Interviewer: What is the target, and where is its site?

Designer: It is a bacterial protein containing a tyrosine recombinase domain. The site is mostly helical, mixing nonpolar patches with polar and charged side chains. All structures and outcomes here are computed predictions, not measurements.

Interviewer: The target sequence is: MAFQKGENPHRPIAGSTIKVEPIRDKKAIVRIKKILANHPRDLCLFTVGINTAYRANELLSLRVGQVKGLQIGDVLELKQSKTHKYRPVTLNATAVAAIQNLLQASELREDDFLFSGQRGVLTVPTVSTLVKSWCQNVGLRGNYGSHTLRKTWGYWQRVERGTSIPLLMEAFGHATQRQTLSYLGIQSDEIAEIYSFEL

The starting nanobody, our first lead, is: QVQLQESGGGLVQPGGSLRLSCAASGFTLDEYTMSWVRQAPGEGREWVSTIIEFIGMTYYADSVKGRFTIARDNVKNTLYLLMDSLKSDDTAVYYCARQAFLSPDFDYWGQGTQVTVSS

Co-folded model of the target and the binder:
Amino acid sequence: MAFQKGENPHRPIAGSTIKVEPIRDKKAIVRIKKILANHPRDLCLFTVGINTAYRANELLSLRVGQVKGLQIGDVLELKQSKTHKYRPVTLNATAVAAIQNLLQASELREDDFLFSGQRGVLTVPTVSTLVKSWCQNVGLRGNYGSHTLRKTWGYWQRVERGTSIPLLMEAFGHATQRQTLSYLGIQSDEIAEIYSFEL
Amino acid sequence: QVQLQESGGGLVQPGGSLRLSCAASGFTLDEYTMSWVRQAPGEGREWVSTIIEFIGMTYYADSVKGRFTIARDNVKNTLYLLMDSLKSDDTAVYYCARQAFLSPDFDYWGQGTQVTVSS
């Protein structure tokens, strides 16, 4: 396939051409939550992001009215911007607490965006900058950005829960296994370990 | 090594109070969501209360709301359940439990402490 001009890998938007990493270290996730503990918006963005697998633009579309009053175990549905399909997500205790903490710490109205900045809603580039900064502040090396949140969810579904590829395809809204596999953070040493089993 | 050890149970009259303790070792208590779960004789386990990691937001089952208070002391690395206005229905073995990483499941449980509410 010939390289097209609009697909130049040297374009200034590096995040669109370089793979971002999931957070593969449980202690790093804990440390990020610790540094964000007194920053309700950022803690909520991080926490909901790694617990729901929504894309950054989908997280940023959330309105207070959509999440106000949700209880542990309730379902949050957002229309996927690329597929026009609704993706139901059952909210766990950690996500609900982060949302309630943010709502209690702020004077947001039901029509307001849940995640606001100085000029209204945050942007996806700002989320990428925040995630990169959080990862750097806890000593993570690698390329991190807005997709890190969704990839972190996928990685831990694979390594901790053993969640099947078909379920992950459904959760991510992917048409192919290749798309889903790209979110699972498989490393070469994990592939090498497959061969250590002796028969 | 992660360990949870409950204490403070006992026999109490209806309307009385107890404070349960859960000493945690092998991890920092406020870095995990922690819960109290109880089991009455011949019944399944019933969720009682939860305190959320870092934030410290608390949640209670309807059956105990307004009567029980979950708290944590990060200096002592100890979880508490303050139980007031105890009823005979509160008779159970009370367990503290640590929520597993990115999961609604509990990965560690204590041995339990018996609470008996009777005249």

Numbering is sequential along each chain, with no antibody scheme. How do they meet?

Designer: In the binder's CDR1 loop, E31 forms a salt bridge with target K34. CDR2 lies against the target around K33, L43 and A97, while F101 and L102 in CDR3 rest on target W156.

Interviewer: With the E31→I and F101→Q variant, does the binder become less sticky?

Designer: Yes, it is predicted to be far less sticky. The mutations remove the charge paired with target K34 and the ring against target K26 and W156. Either loss could matter, and no reliable pose emerges.

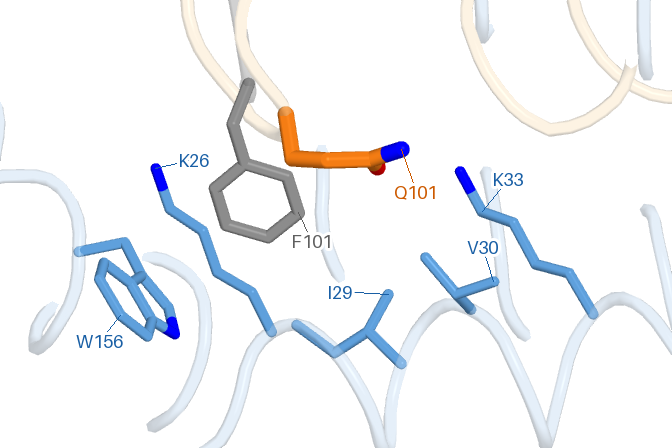
F101→Q near target K26 and W156, with the old side chain gray, the new one orange and target residues blue. Here and below, any dashes link polar atoms that lie close in one sampled model; the description keeps to bonds found in a majority of the models.

Interviewer: How do E53→P and I55→F affect binding strength?

Designer: Predicted strength decreases. Proline gives up the salt bridge to target K33, and binder E31 loses its own. The phenylalanine reaches additional target residues, T47 and A98, and CDR3 engages target R161, but these gains apparently cannot compensate.

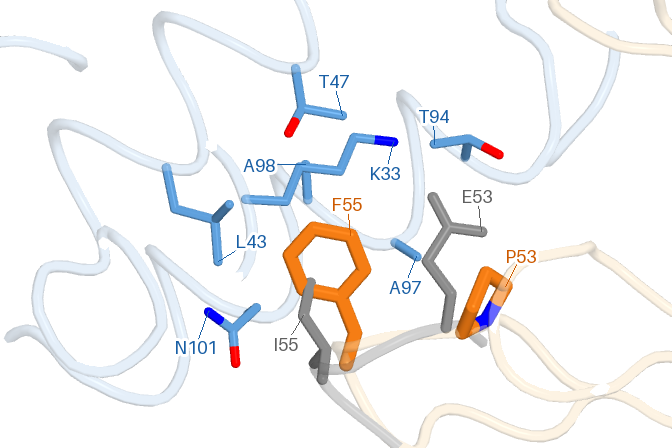
I55→F and E53→P with target K33, L43, T47 and A98.

Interviewer: If we introduce I52→M and Y59→V, should we expect improvement?

Designer: No, expect no meaningful change. Valine loses tyrosine's hydrogen bond to target Q100. The pose shifts, methionine settles against target T94, A97 and A98, and binder T33 bonds to target T94. Gains may offset losses, and the starting design remains the current lead.

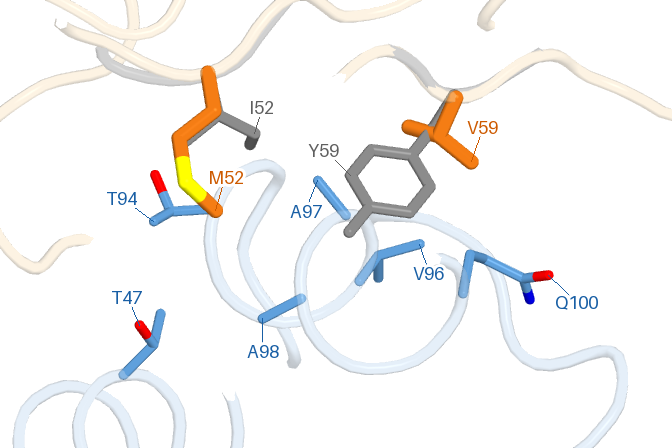
Y59→V and I52→M near target T94, A97 and Q100, with the old binder laid onto the new pose.

Interviewer: Do I55→E and S103→V make it less sticky?

Designer: Yes, much less, by prediction, with no dependable pose. Binder I55 touched target L43, A97 and N101, whereas S103 only grazed target R161. A charge in that partly nonpolar patch is a plausible cost, though it is not isolated.

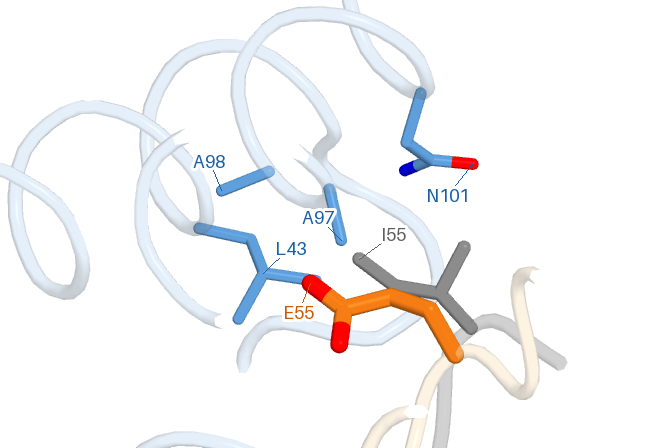
I55→E beside target L43, A97 and N101.

Interviewer: What is the impact of I52→V and F54→L?

Designer: Predicted binding strength increases, and this becomes the current lead. The smaller side chains keep the same target partners: A93 and A97 for valine, and V30, K33 and K34 for leucine. Less bulk may let the loops seat better, since binder T33 gains a hydrogen bond to target T94, and the backbone of binder L102 gains one to target Q157.

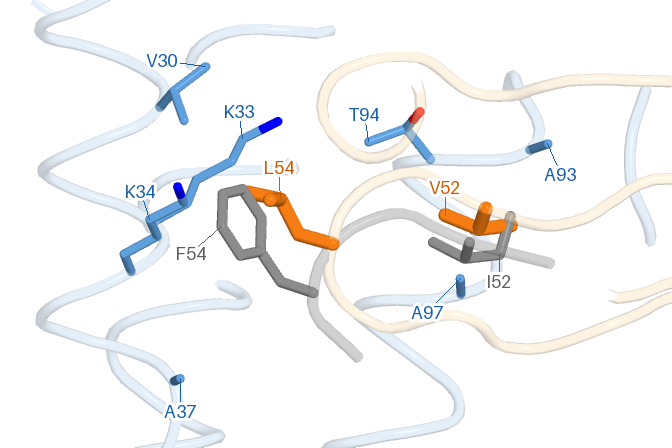
F54→L and I52→V with target V30, K33, K34, A93 and A97.

Interviewer: Should F101→S and P104→A improve on that?

Designer: No, expect a decline. The phenylalanine spanned target K26, I29, W156 and E160, while serine keeps only K26. The hydrogen bonds to target T94 and Q157 also disappear. Binder position 104 makes only glancing contact either way, so the missing ring seems the likelier cause.

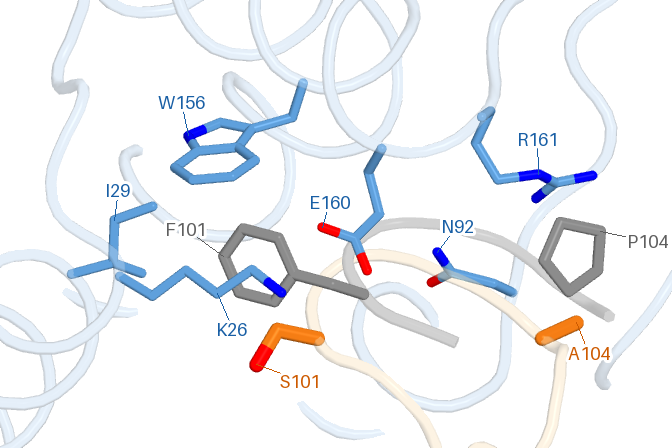
F101→S and P104→A near target K26, I29, W156 and R161.

Interviewer: Is a variant with I55→E and L102→G less sticky?

Designer: Yes, it is modelled as far less sticky, with no trustworthy pose. Glycine removes the side chain against target I50 and W156, and glutamate replaces a nonpolar neighbour of target L43. A second large decline involving I55→E casts suspicion on that charge.

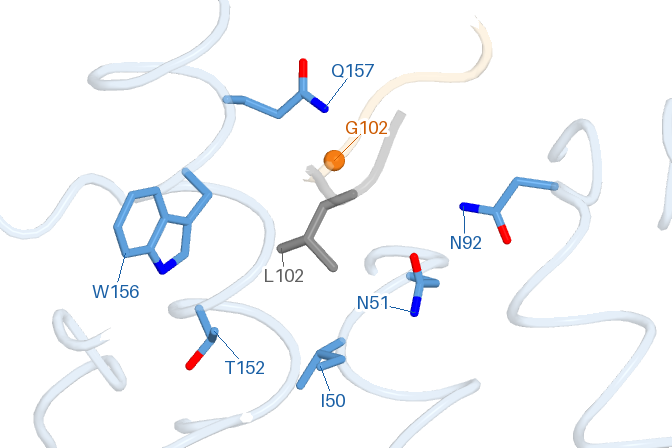
L102→G beside target I50, W156 and Q157.

Interviewer: What do E53→N and S103→M do to binding strength?

Designer: Computed strength drops sharply. Neutral asparagine cannot keep the salt bridge to target K33. Methionine still touches target R161 but lacks serine's hydrogen bond, and the backbone bond to target Q157 goes too. Any of these polar losses may contribute.

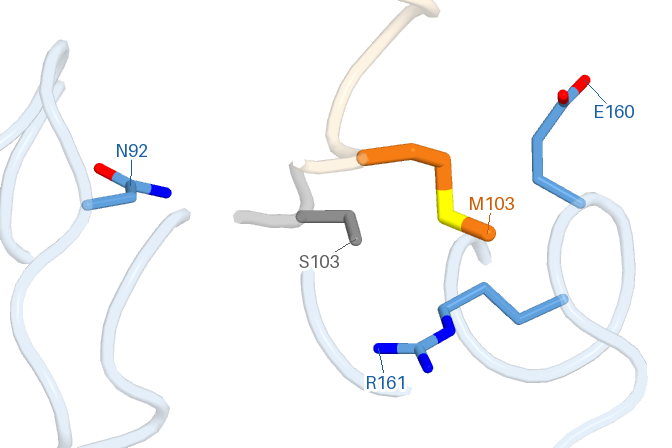
S103→M with target N92, E160 and R161.

Interviewer: Would T33→Y and P104→T improve the binder?

Designer: No, expect a steep decline, with no convincing pose. Binder T33 bonded to target T94, where tyrosine may be too bulky. Binder P104 only brushed target N92 and R161, but its rigidity could help shape CDR3.

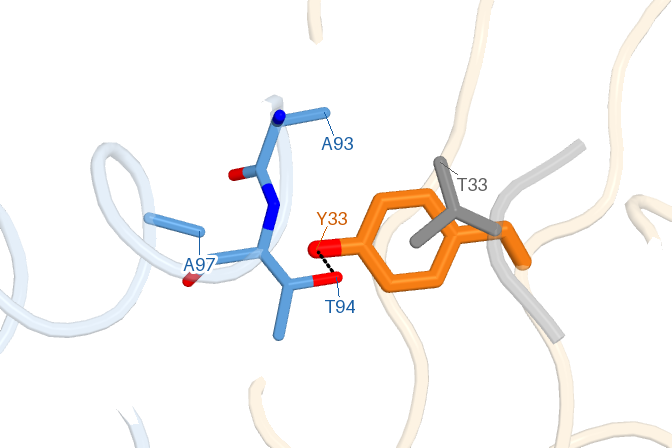
T33→Y near target A93, T94 and A97.

Interviewer: Does stickiness fall with L102→G and D105→P?

Designer: No, the variant is predicted to be stickier and becomes the current lead. Glycine gives up contact with target I50, W156 and Q157, and proline loses the salt bridge to target R161. Meanwhile, binder I55 gains target A97 and A98, and binder D107 no longer sits near the like charge of target E160. The contacts do not readily explain the net gain.

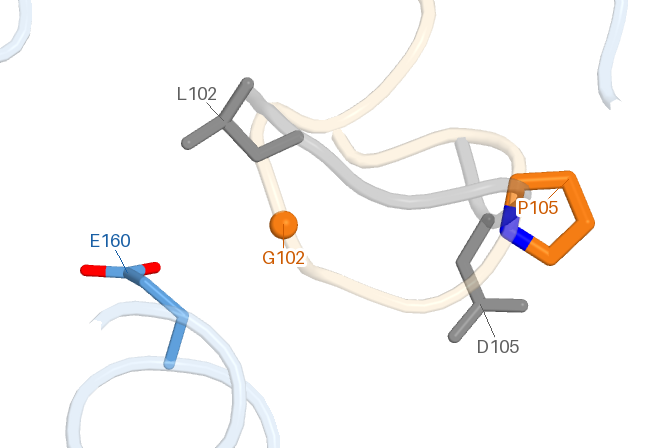
L102→G and D105→P with target E160, the old binder laid onto the new pose.

Interviewer: How does binding strength respond to I55→F and M57→F?

Designer: It decreases in the prediction. Both rings keep the earlier partners, and F55 adds target T47, but binder Y59 stops resting against target Q100. The extra bulk may disturb the fit of CDR2.

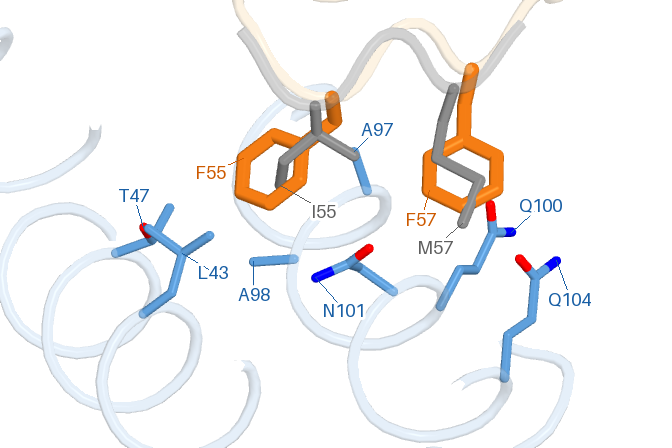
I55→F and M57→F with target L43, T47, Q100 and Q104.

Interviewer: Should we expect a gain from I55→F with Q99→E?

Designer: No, expect a large decline. The pose shifts, with the ring leaving target A97, A98 and N101 to lie against A37 and L43. Binder E31 loses its salt bridge to target K34. Binder Q99 had no stable contact, and the glutamate merely skims target N92, A93 and T94.

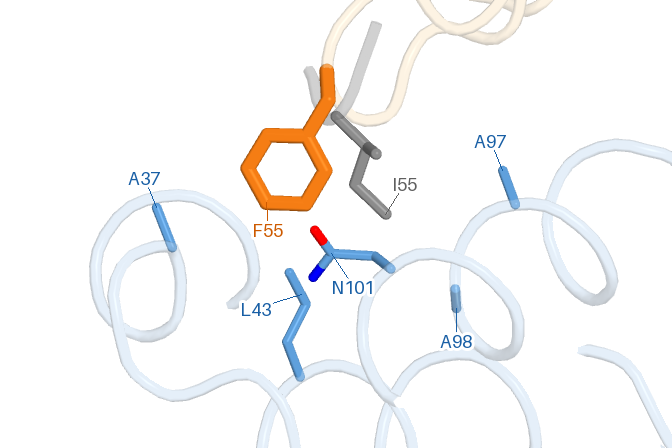
I55→F near target A37, L43 and A97.

Interviewer: With M57→F and Q99→E, is the binder less sticky?

Designer: Yes, less sticky as modelled. The pose shifts, moving position 57 from the target's A97 helix to K33, A37 and L43, while binder I55 loses nonpolar contacts. The glutamate hydrogen-bonds to target N92 and T94, but that apparently does not offset the rearranged CDR2.

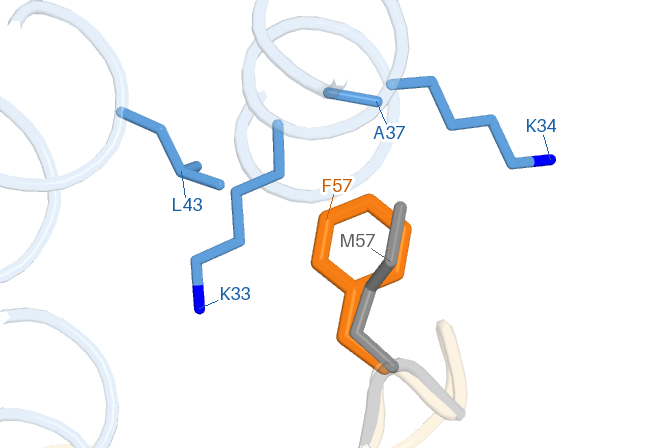
M57→F near target K33, A37 and L43, with the old binder laid onto the new pose.

Interviewer: What effect do E31→P and L54→R have?

Designer: Predicted binding strength falls greatly, and the pose is uncertain. Proline removes the charge paired with target K34, and arginine puts a positive charge where leucine lay against target K33 and K34. Both plausibly suit this lysine-rich helix poorly.

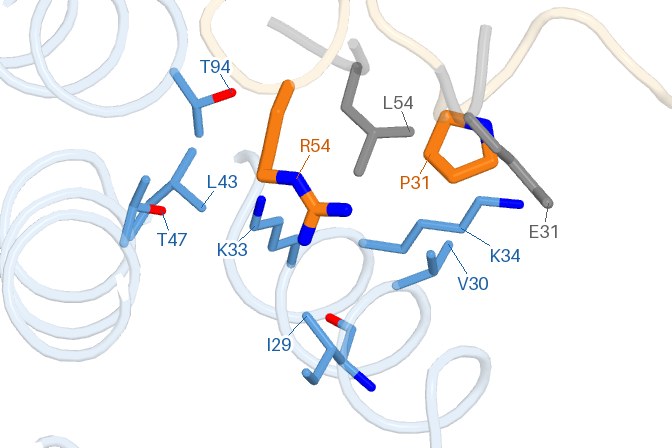
E31→P and L54→R near target V30, K33 and K34, with the variant laid onto the earlier pose.

Interviewer: If we introduce M57→Y and G102→W, does the binder improve?

Designer: No, a decline is expected. Tyrosine adds a hydrogen bond to target Q104, and tryptophan reaches target N51 and W156, which glycine did not. However, binder I55 loses target L43 and A98, suggesting that the large rings fit at a cost elsewhere.

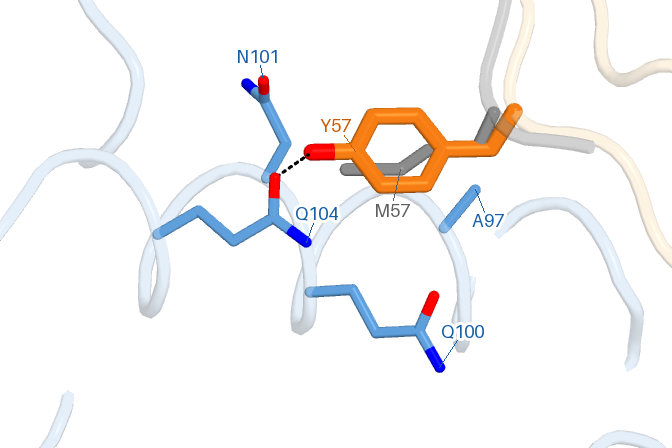
M57→Y with target A97, Q100, N101 and Q104.

Interviewer: Do Q99→E and P105→D leave the binder less sticky?

Designer: No, it is predicted to be far stickier and becomes the current lead. Neither old residue held a stable contact. Now E99 hydrogen-bonds to target N92, T94 and the backbone of A93, while the restored D105 pairs with target R161. Binder T33 regains its bond to target T94. This polar network seems to outweigh lost contacts with target K34 and L43, though neither mutation can be credited alone.

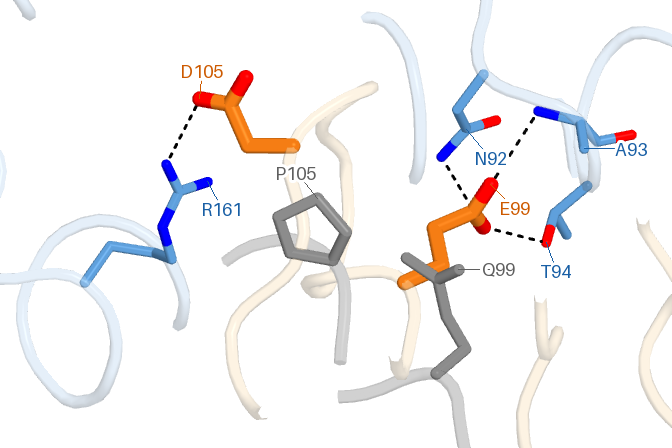
Q99→E and P105→D with target N92, A93, T94 and R161.

Interviewer: Which design is best overall?

Designer: That one, which is predicted to bind far better than the start, with a confidently modelled interface. It carries I52→V, F54→L, Q99→E and L102→G.

Its sequence is: QVQLQESGGGLVQPGGSLRLSCAASGFTLDEYTMSWVRQAPGEGREWVSTIVELIGMTYYADSVKGRFTIARDNVKNTLYLLMDSLKSDDTAVYYCAREAFGSPDFDYWGQGTQVTVSS

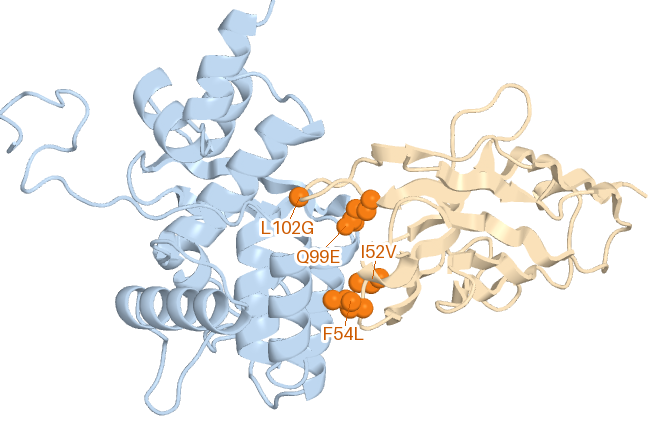
The whole final complex, target pale blue and binder pale orange, with side chains that differ from the start as orange spheres.

Interviewer: What does this target want from a binder?

Designer: The predictions favor acidic side chains facing its positive ones: binder E31, E53 and D105 pair with target K27, K33 and R161, respectively. They also favor hydrogen bonds from binder T33 and E99 to the target's N92 to T94 stretch, although E99 also appears in poorer variants with bulkier CDR2 residues.

For nonpolar contact, they favor modest aliphatic residues, with binder V52 on target A93 and A97 and binder L54 along target K33. Aromatic rings fit at binder Y59, by target I72 and Q100, and at binder F101, by target I29, I50 and W156. Small residues suit the next CDR3 positions in the final design, where the G102 backbone bonds to target N51 and W153, and S103 bonds to target N92 and R161.

The predictions disfavor variants with arginine at binder position 54, glutamate at 55, or aromatic rings at 33, 55 or 57, and those that give up E31, E53 or F101. Because the mutations come in pairs, each of these preferences is an inference.